# Tuning a minibinder against a DUF7793 protein

The target is a DUF7793 domain-containing protein from Micrococcaceae.

Target sequence: MDPFAASLRNGLLRLNWAPGIFVTYEIAVHAARTLEKIGGHQTLPILVNITGITGVDLDARAAMKAYRGFSRIAIVGDHPMGMVLSAFARQSAAPTVYFADEEAALYWIADQNDTMPTSSASFLGPPG

Starting binder: QRVYSPEGKKFISAFEIQISPYFVKGFVKQGKSEKDAKKIVKDFFKDNKDDIDDYYEDLKSKGLDPEKELKELADAQKKMVQ

In silico complex, binder last:
């Protein structure tokens, strides 16, 4: 069984982890390489579904925080630590927001007014 | 090994106290026994003190109130696992 599914559609990368997996460093590297190949090495937004994963390796989390290939990171899904993990990720190079609902995440990703990360209030941090 | 300021140590402790119940509840809802969920959560806080301290310092650098922000984060975790 594949540990993840990755795709690109209409300028949006998607990453869906397989239900019940533990995301190891090796799996995270494989996902990142797949996303880079699919995305043509462009800086694109990504929607990551974390529903049903059991955890993420410390080395994998460190690599994900250092990775600079995404313009925005929307995290969607029912993970026991989701809000805290999203809060830790806010120090990454890209805005990172957690959503319980994929539709809200897609709306946030598509928001044309939030394209410049240099402004303070509307482009950074979780929605209010 | 990282040395935490007295204020950082207090924040790390408060973070664990306020967040732990909602982490445990979430893992139990996914099918873990309470004993196993508590172990997973205890190991998380053992292994992630540096990230919690970084979060604290980031809040301070942005002029945010760490106690208020932690309470809001804990409330968000609570809602997520309800």
């Amino acid at each position: 069984m594949d540990p993840f599914a990755a795709s690109l559609r209409n300028g949006l990368l998607r990453l869906n982890w397989a239900p019940g997996i533990f995301v190891t460093y090796e799996i995270a590297v494989h996902a990142a390489r797949t996303l880079e190949k699919i995305g043509g090495h462009q800086t694109l937004p990504i929607l990551v579904n974390i529903t049903g994963i059991t955890g993420v390796d410390l080395d994998a989390r460190a690599a994900m925080k250092a990775y600079r290939g995404f313009s925005r990171i929307a995290i969607v899904g029912d993970h026991p630590m989701g809000m805290v993990l999203s809060a830790f990720a806010r120090q990454s190079a890209a805005p990172t927001v957690y959503f319980a609902d994929e539709e809200a995440a897609l709306y946030w990703i598509a928001d044309q007014n939030d394209t410049m990360p240099t402004s303070s209030a509307s482009f950074l941090g979780p929605p209010g | 090994q990282r040395v935490y300021s007295p204020e950082g140590k207090k924040f790390i402790s408060a973070f664990e106290i306020q967040i732990s119940p909602y982490f445990v509840k979430g893992f139990v809802k996914q099918g873990k026994s309470e004993k196993d969920a508590k172990k997973i959560v205890k190991d998380f806080f053992k292994d992630n003190k540096d990230d919690i301290d970084d979060y604290y310092e980031d809040l301070k650098s942005k002029g945010l109130d760490p106690e208020k922000e932690l309470k809001e984060l804990a409330d968000a975790q609570k809602k997520m696992v309800q």

Every structure and effect described here comes from computation, not measurement.

## Trial 1: F27V and D47W

Binder F27 rests on target P80 and M81, while binder D47 grazes target L58. Does this variant retain, exceed or fall short of the predicted binding of the starting design, our first reference?

Result: It is predicted to fall far short. No reliable pose emerges, so contacts cannot explain the loss or assign it to either substitution.

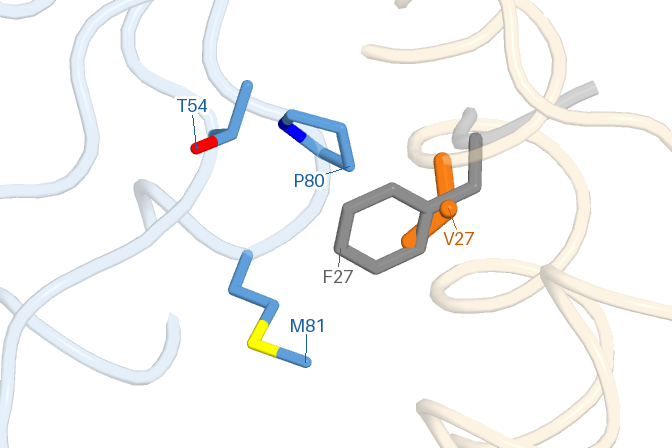
F27V laid onto the earlier pose near target T54, P80 and M81, with the old side chain gray, the new one orange and target residues blue. In every panel, a dashed line is a polar contact in that particular model; the discussion ignores those that don't recur across predictions.

## Trial 2: D47N and Q77S

Binder D47 grazes target L58, and binder Q77, in helix 3, hydrogen-bonds to the backbone of target P80, M83 and V84. Does the variant gain or lose predicted affinity?

Result: It gains a great deal in the prediction and becomes the reference. N47 makes a backbone hydrogen bond with target R61, S77 simply touches target P80, and binder F23 gains contacts with target H79 and P80. The small serine may let the binder settle better, though neither substitution is tested alone.

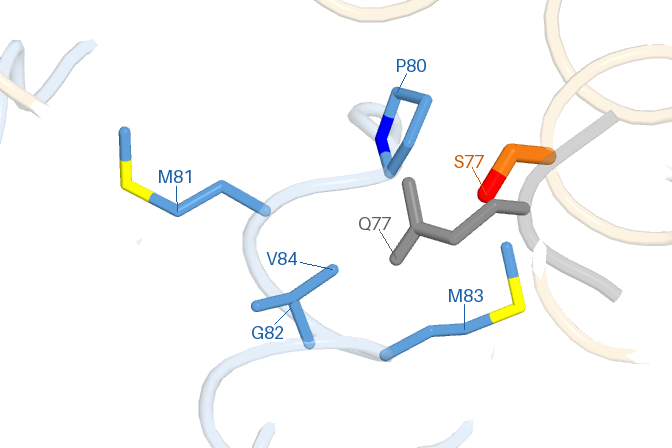
Q77S beside target P80, M83 and V84.

## Trial 3: I52T and M80L

Binder I52, in helix 2, meets target F88; binder M80, in helix 3, lies against target H79, P80, M83 and Y98. Is modelled affinity likely to rise or fall?

Result: It is likely to rise, and this variant becomes the reference. T52 keeps the contact with target F88, while L80 keeps methionine's partners and adds target D78. Binder D58 gains a hydrogen bond to target Q91, and binder N47 loses its bond. Branched leucine may fit more snugly, but the credit belongs to the pair.

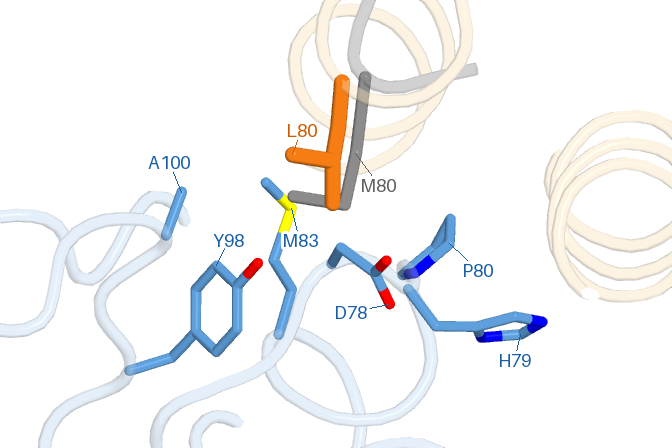
M80L among target D78, H79, P80, M83 and Y98.

## Trial 4: Q30E and D51E

Binder Q30 hydrogen-bonds to target D78; binder D51 forms salt bridges with target R61 and K65 and touches F88. Before these substitutions go on an order sheet, are they predicted to hurt binding?

Result: No, they are computed to be essentially neutral, and the reference stays. E51 preserves both bridges. E30 puts a negative charge beside target D78, and binder D54 loses its bridge to target K65, with no evident net cost.

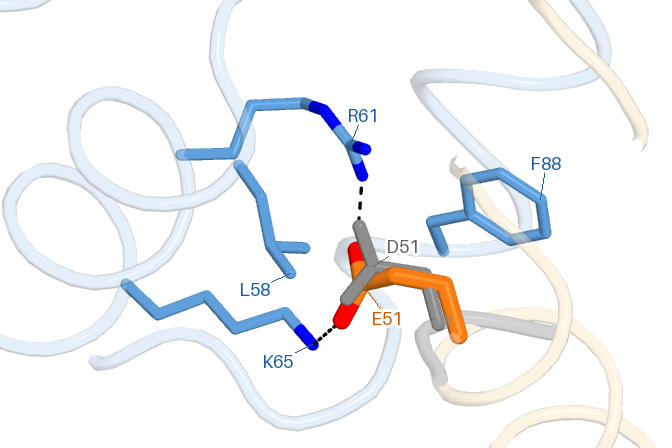
D51E with target L58, R61, K65 and F88.

## Trial 5: F27Y and K32Y

Binder F27, in helix 1, now leans on target T54, H79 and M81; binder K32, in a loop, has no lasting contact. Would predicted binding be weaker or stronger?

Result: Probably neither, so the reference stands. Y27 hydrogen-bonds to the backbone of target I53 but keeps only H79 of its old partners, perhaps an even trade. Y32 only brushes the target.

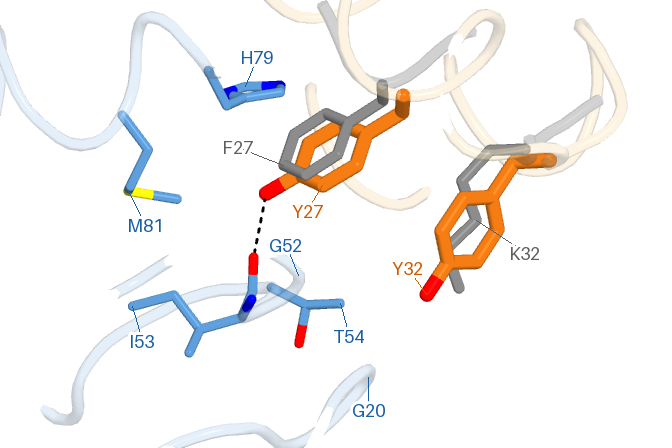
F27Y and K32Y near target G20, I53, T54 and H79.

## Trial 6: F27Y and Q82D

Binder F27 touches target T54, H79 and M81, while the binder's terminal Q82 has no regular partner. Is this variant predicted to bind more strongly?

Result: No, it is predicted to bind more weakly and is dropped. Y27 again bonds to target I53 and leaves M81, while D82 stays free. The contacts do not explain the difference from trial 5.

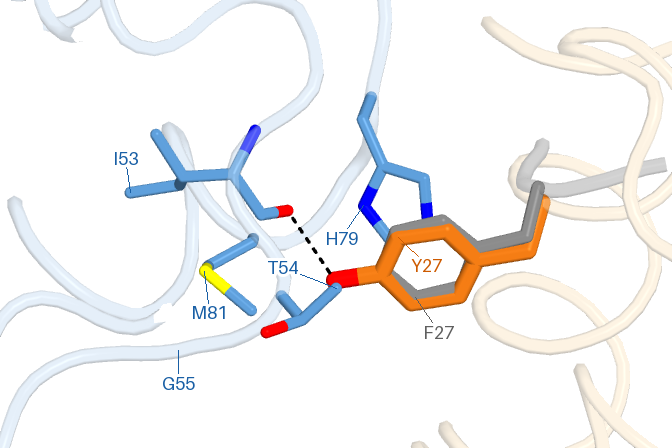
F27Y beside target I53, T54, H79 and M81.

## Trial 7: F23W and Q30N

Binder F23, in helix 1, nestles against target H79, P80, M81 and V84, with a backbone hydrogen bond to H79. Binder Q30 bonds to target D78. Does the variant match, exceed or fall short of the reference?

Result: Its predicted binding falls far short. W23 keeps the same partners, while N30 loses the hydrogen bond and binder F44 moves from target M81 to F88. Tryptophan may be too bulky here, although either substitution could contribute.

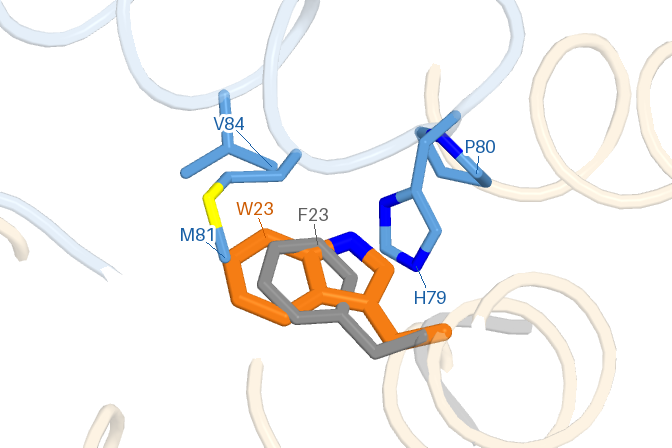
F23W against target H79, P80, M81 and V84.

## Trial 8: D51E and A76K

Binder D51 pairs with target R61 and K65, and binder A76, in helix 3, touches target M83. Is predicted affinity gained or lost?

Result: Neither; computed affinity is conserved, as is the reference. E51 keeps both bridges and reaches target L58, and K76 still touches target M83. As in trial 4, the longer acid seems able to serve this positive patch.

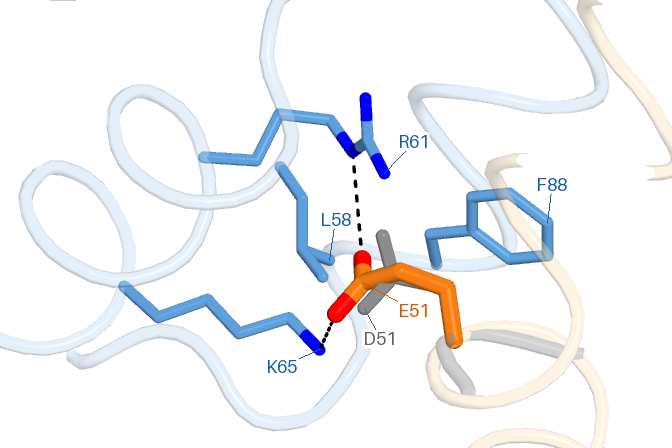
D51E near target L58, R61, K65 and F88.

## Trial 9: L59S and A76G

Binder L59, in helix 2, lies along target R90, and binder A76 meets target M83. Is the variant likely to gain or lose modelled affinity?

Result: Likely neither, and the reference holds. S59 hydrogen-bonds to target R90, which also gains a salt bridge from binder E69, while G76 scarcely reaches target M83. The polar contacts may offset the lost packing.

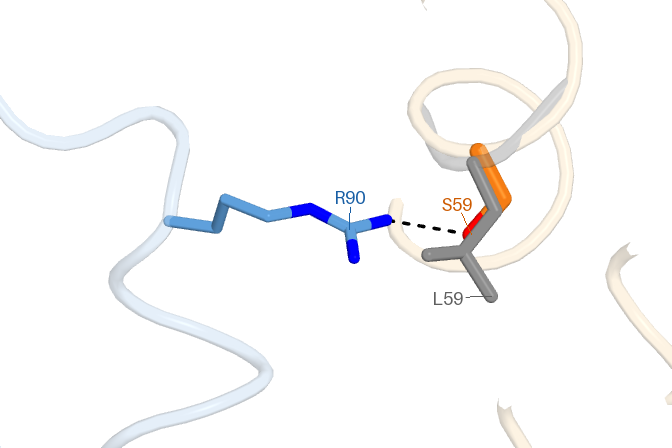
L59S beside target R90.

## Trial 10: F27N and Q30K

Binder F27 covers target T54, H79 and M81, and binder Q30 bonds to target D78. Before ordering this variant, should we expect binding to suffer?

Result: Yes, predicted binding suffers badly. N27 hydrogen-bonds to target H79 and K30 forms a salt bridge with target D78, but the ring's packing is gone, and binder I40 leaves target T54. Here, polar bonds seem a poor replacement for a broad aromatic surface.

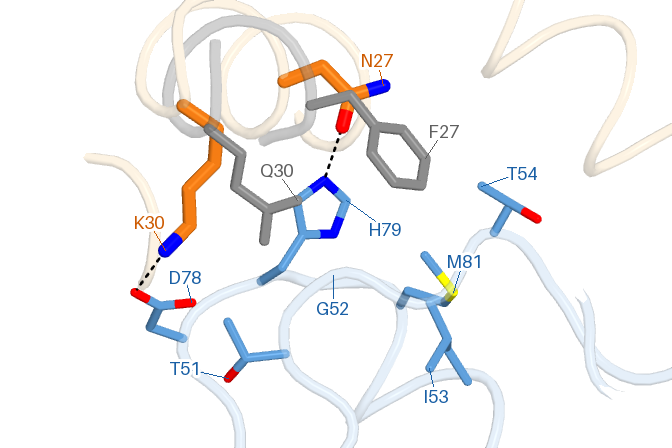
F27N and Q30K near target T54, D78, H79 and M81.

## Trial 11: F23D and N48W

Binder F23 contacts target H79, P80, M81 and V84; binder N48, in helix 2, touches target F88. Would the variant be expected to bind more weakly or more strongly?

Result: Much more weakly, most likely. The prediction finds no dependable pose. Burying a charge in a largely nonpolar patch is a plausible cause, though W48 could also interfere.

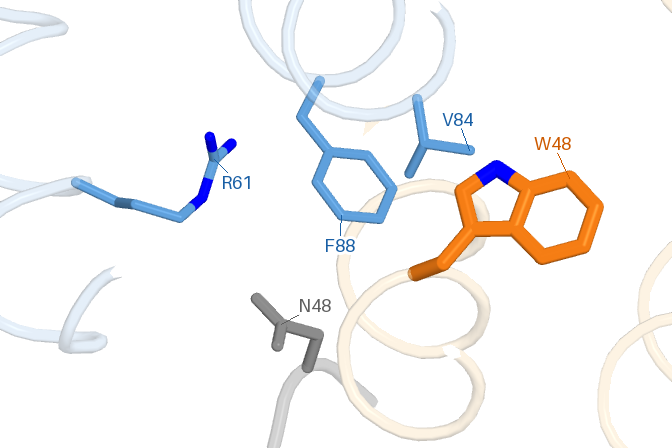
N48W laid onto the earlier pose, near target R61, V84 and F88.

## Trial 12: F27Y and S77V

Binder F27 sits on target T54, H79 and M81, and binder S77 on target P80. Is stronger binding predicted?

Result: No, it is predicted to be far weaker. Y27 behaves as in trial 5, V77 adds target M83, and binder L80 loses target D78. Since F27Y fares less badly in its other pairings, branched valine may be crowding helix 3.

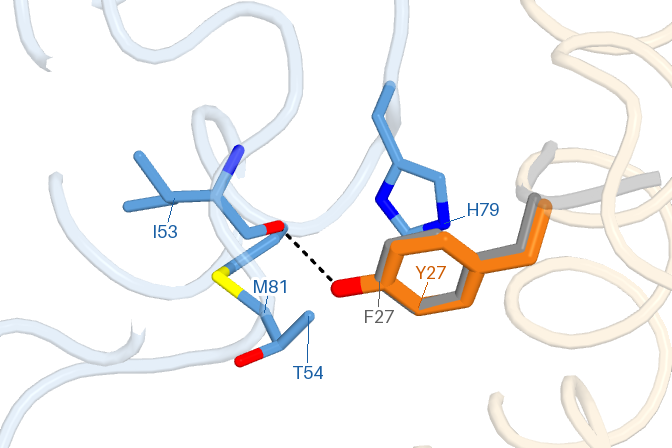
F27Y with target I53, T54, H79 and M81.

## Trial 13: G26N and L73Q

Binder G26, in helix 1, skims target H79; binder L73, in helix 3, rests on target M83. Does the variant retain, exceed or fall below the reference's predicted binding?

Result: It is computed to fall far below. The pose shifts, with N26 against target H79 and P80 and Q73 bonding to the backbone of target Y98. Binder F15, F23 and F27 each lose a contact, suggesting that the new interactions displace useful aromatic packing.

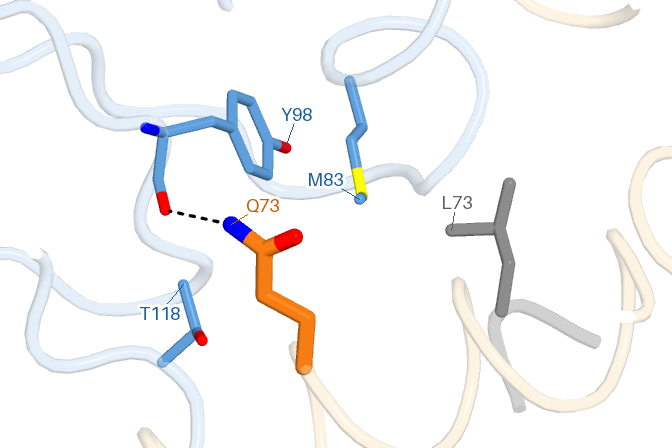
L73Q near target M83, Y98 and T118, with the old binder laid onto the new pose.

## Trial 14: F23W and K62F

Binder F23 fits against target H79, P80, M81 and V84; binder K62, in helix 2, sits near the likewise positive target R90. Does the variant gain or lose predicted affinity?

Result: It is predicted to lose a great deal. F62 replaces the like charge with packing against target R90 and Q91, but the pose moves, and binder F15 and F27 each lose a contact. W23 again keeps its partners, yet a second large loss strengthens the suspicion that it is too big.

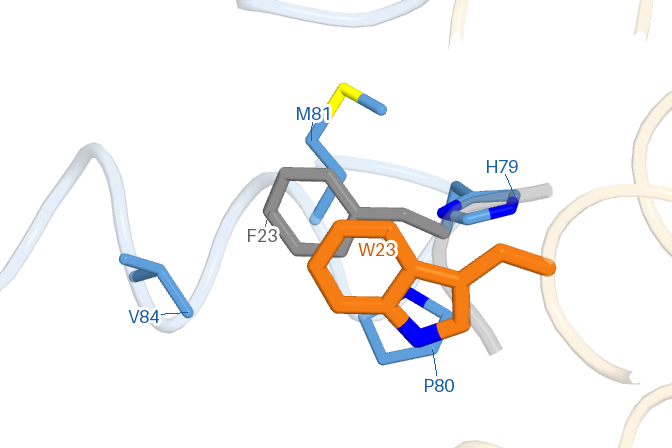
F23W beside target H79, P80, M81 and V84.

## Trial 15: F23N and D54Q

Binder F23 spans target H79, P80, M81 and V84, while binder D54, in helix 2, bridges to target K65. Is modelled affinity likely to rise or fall?

Result: It is likely to fall sharply. N23 bonds to the backbone of target M81 but gives up H79 and V84. Q54 has no lasting partner, and binder D58 and L59 lose contacts with target R90. Lost nonpolar cover and lost charge pairing may both matter.

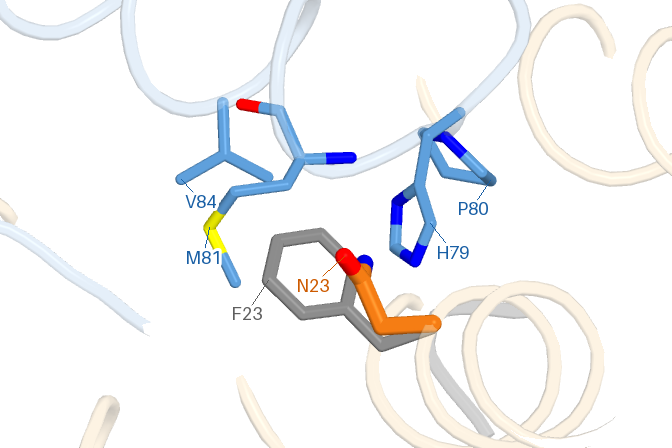
F23N near target H79, P80, M81 and V84.

## Trial 16: Q30N and A76K

Binder Q30 bonds to target D78, and binder A76 touches target M83. If we ordered this pair, should we expect it to hurt binding?

Result: No, the prediction is essentially neutral, and the reference remains. N30 and K76 preserve those contacts, which may be why. Tolerance of Q30N here points further toward F23W as the trouble in trial 7.

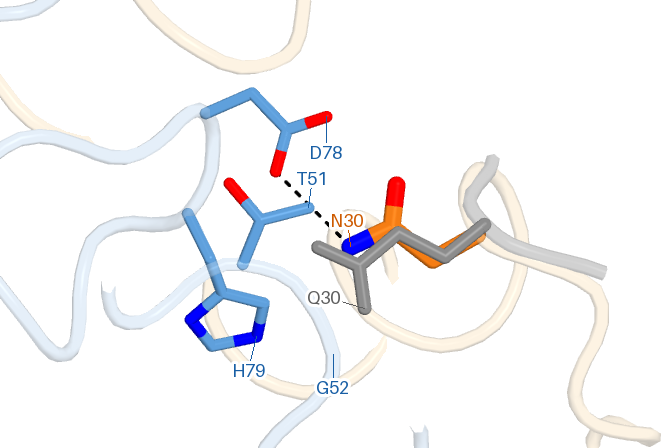
Q30N beside target D78 and H79.

## Trial 17: I19V and T52F

Binder I19, in helix 1, grazes target V84, and binder T52 meets target F88. Would predicted binding be weaker or stronger?

Result: Most likely far weaker in the prediction. V19 loses touch, while F52 reaches both target V84 and F88. Binder F23 and F15 lose those respective partners, so the added ring may be competing for occupied space.

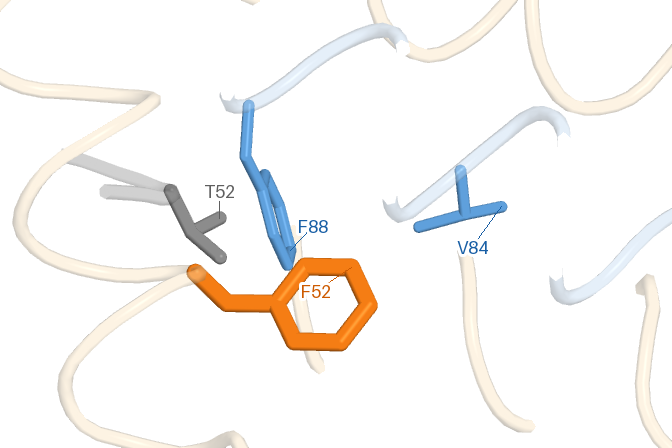
T52F against target V84 and F88.

## The best design and what this target wants

The best design comes from trial 3. It carries D47N, I52T, Q77S and M80L and, with a confidently modelled interface, is predicted to bind far better than the start.

Final binder: QRVYSPEGKKFISAFEIQISPYFVKGFVKQGKSEKDAKKIVKDFFKNNKDDTDDYYEDLKSKGLDPEKELKELADASKKLVQ

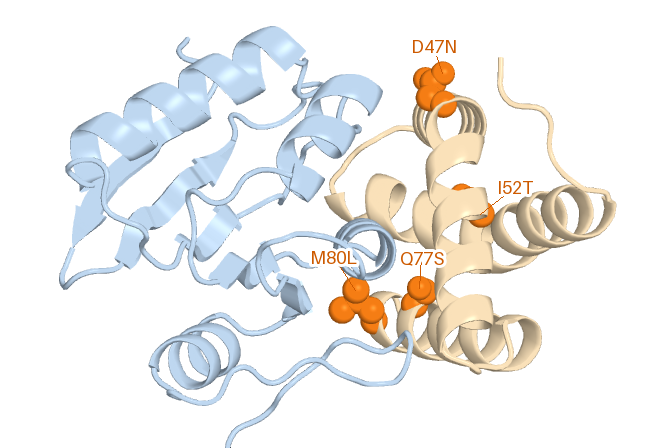
The final complex, with the target pale blue, the binder pale orange and side chains changed from the start as orange spheres.

The predictions favor an aromatic core: binder F15, F23, F27, F44 and Y55 together cover target H79, P80, M81, V84 and F88. Phenylalanine looks best at binder position 23, where every variant with tryptophan, aspartate or asparagine fares far worse. Position 27 also seems to need a ring, with tyrosine at best neutral.

On binder helix 2, they favor acids at 51, 54 and 58 facing target R61, K65 and R90, and a compact threonine at 52. On helix 3, they favor a small serine at 77 between leucines at 73 and 80, against target P80 and M83. Binder positions 30, 59 and 76 appear more forgiving.

Because the substitutions come in pairs, these preferences are inferences. Overall, the predictions argue against adding bulk within the core or giving up its aromatic packing for extra polar bonds.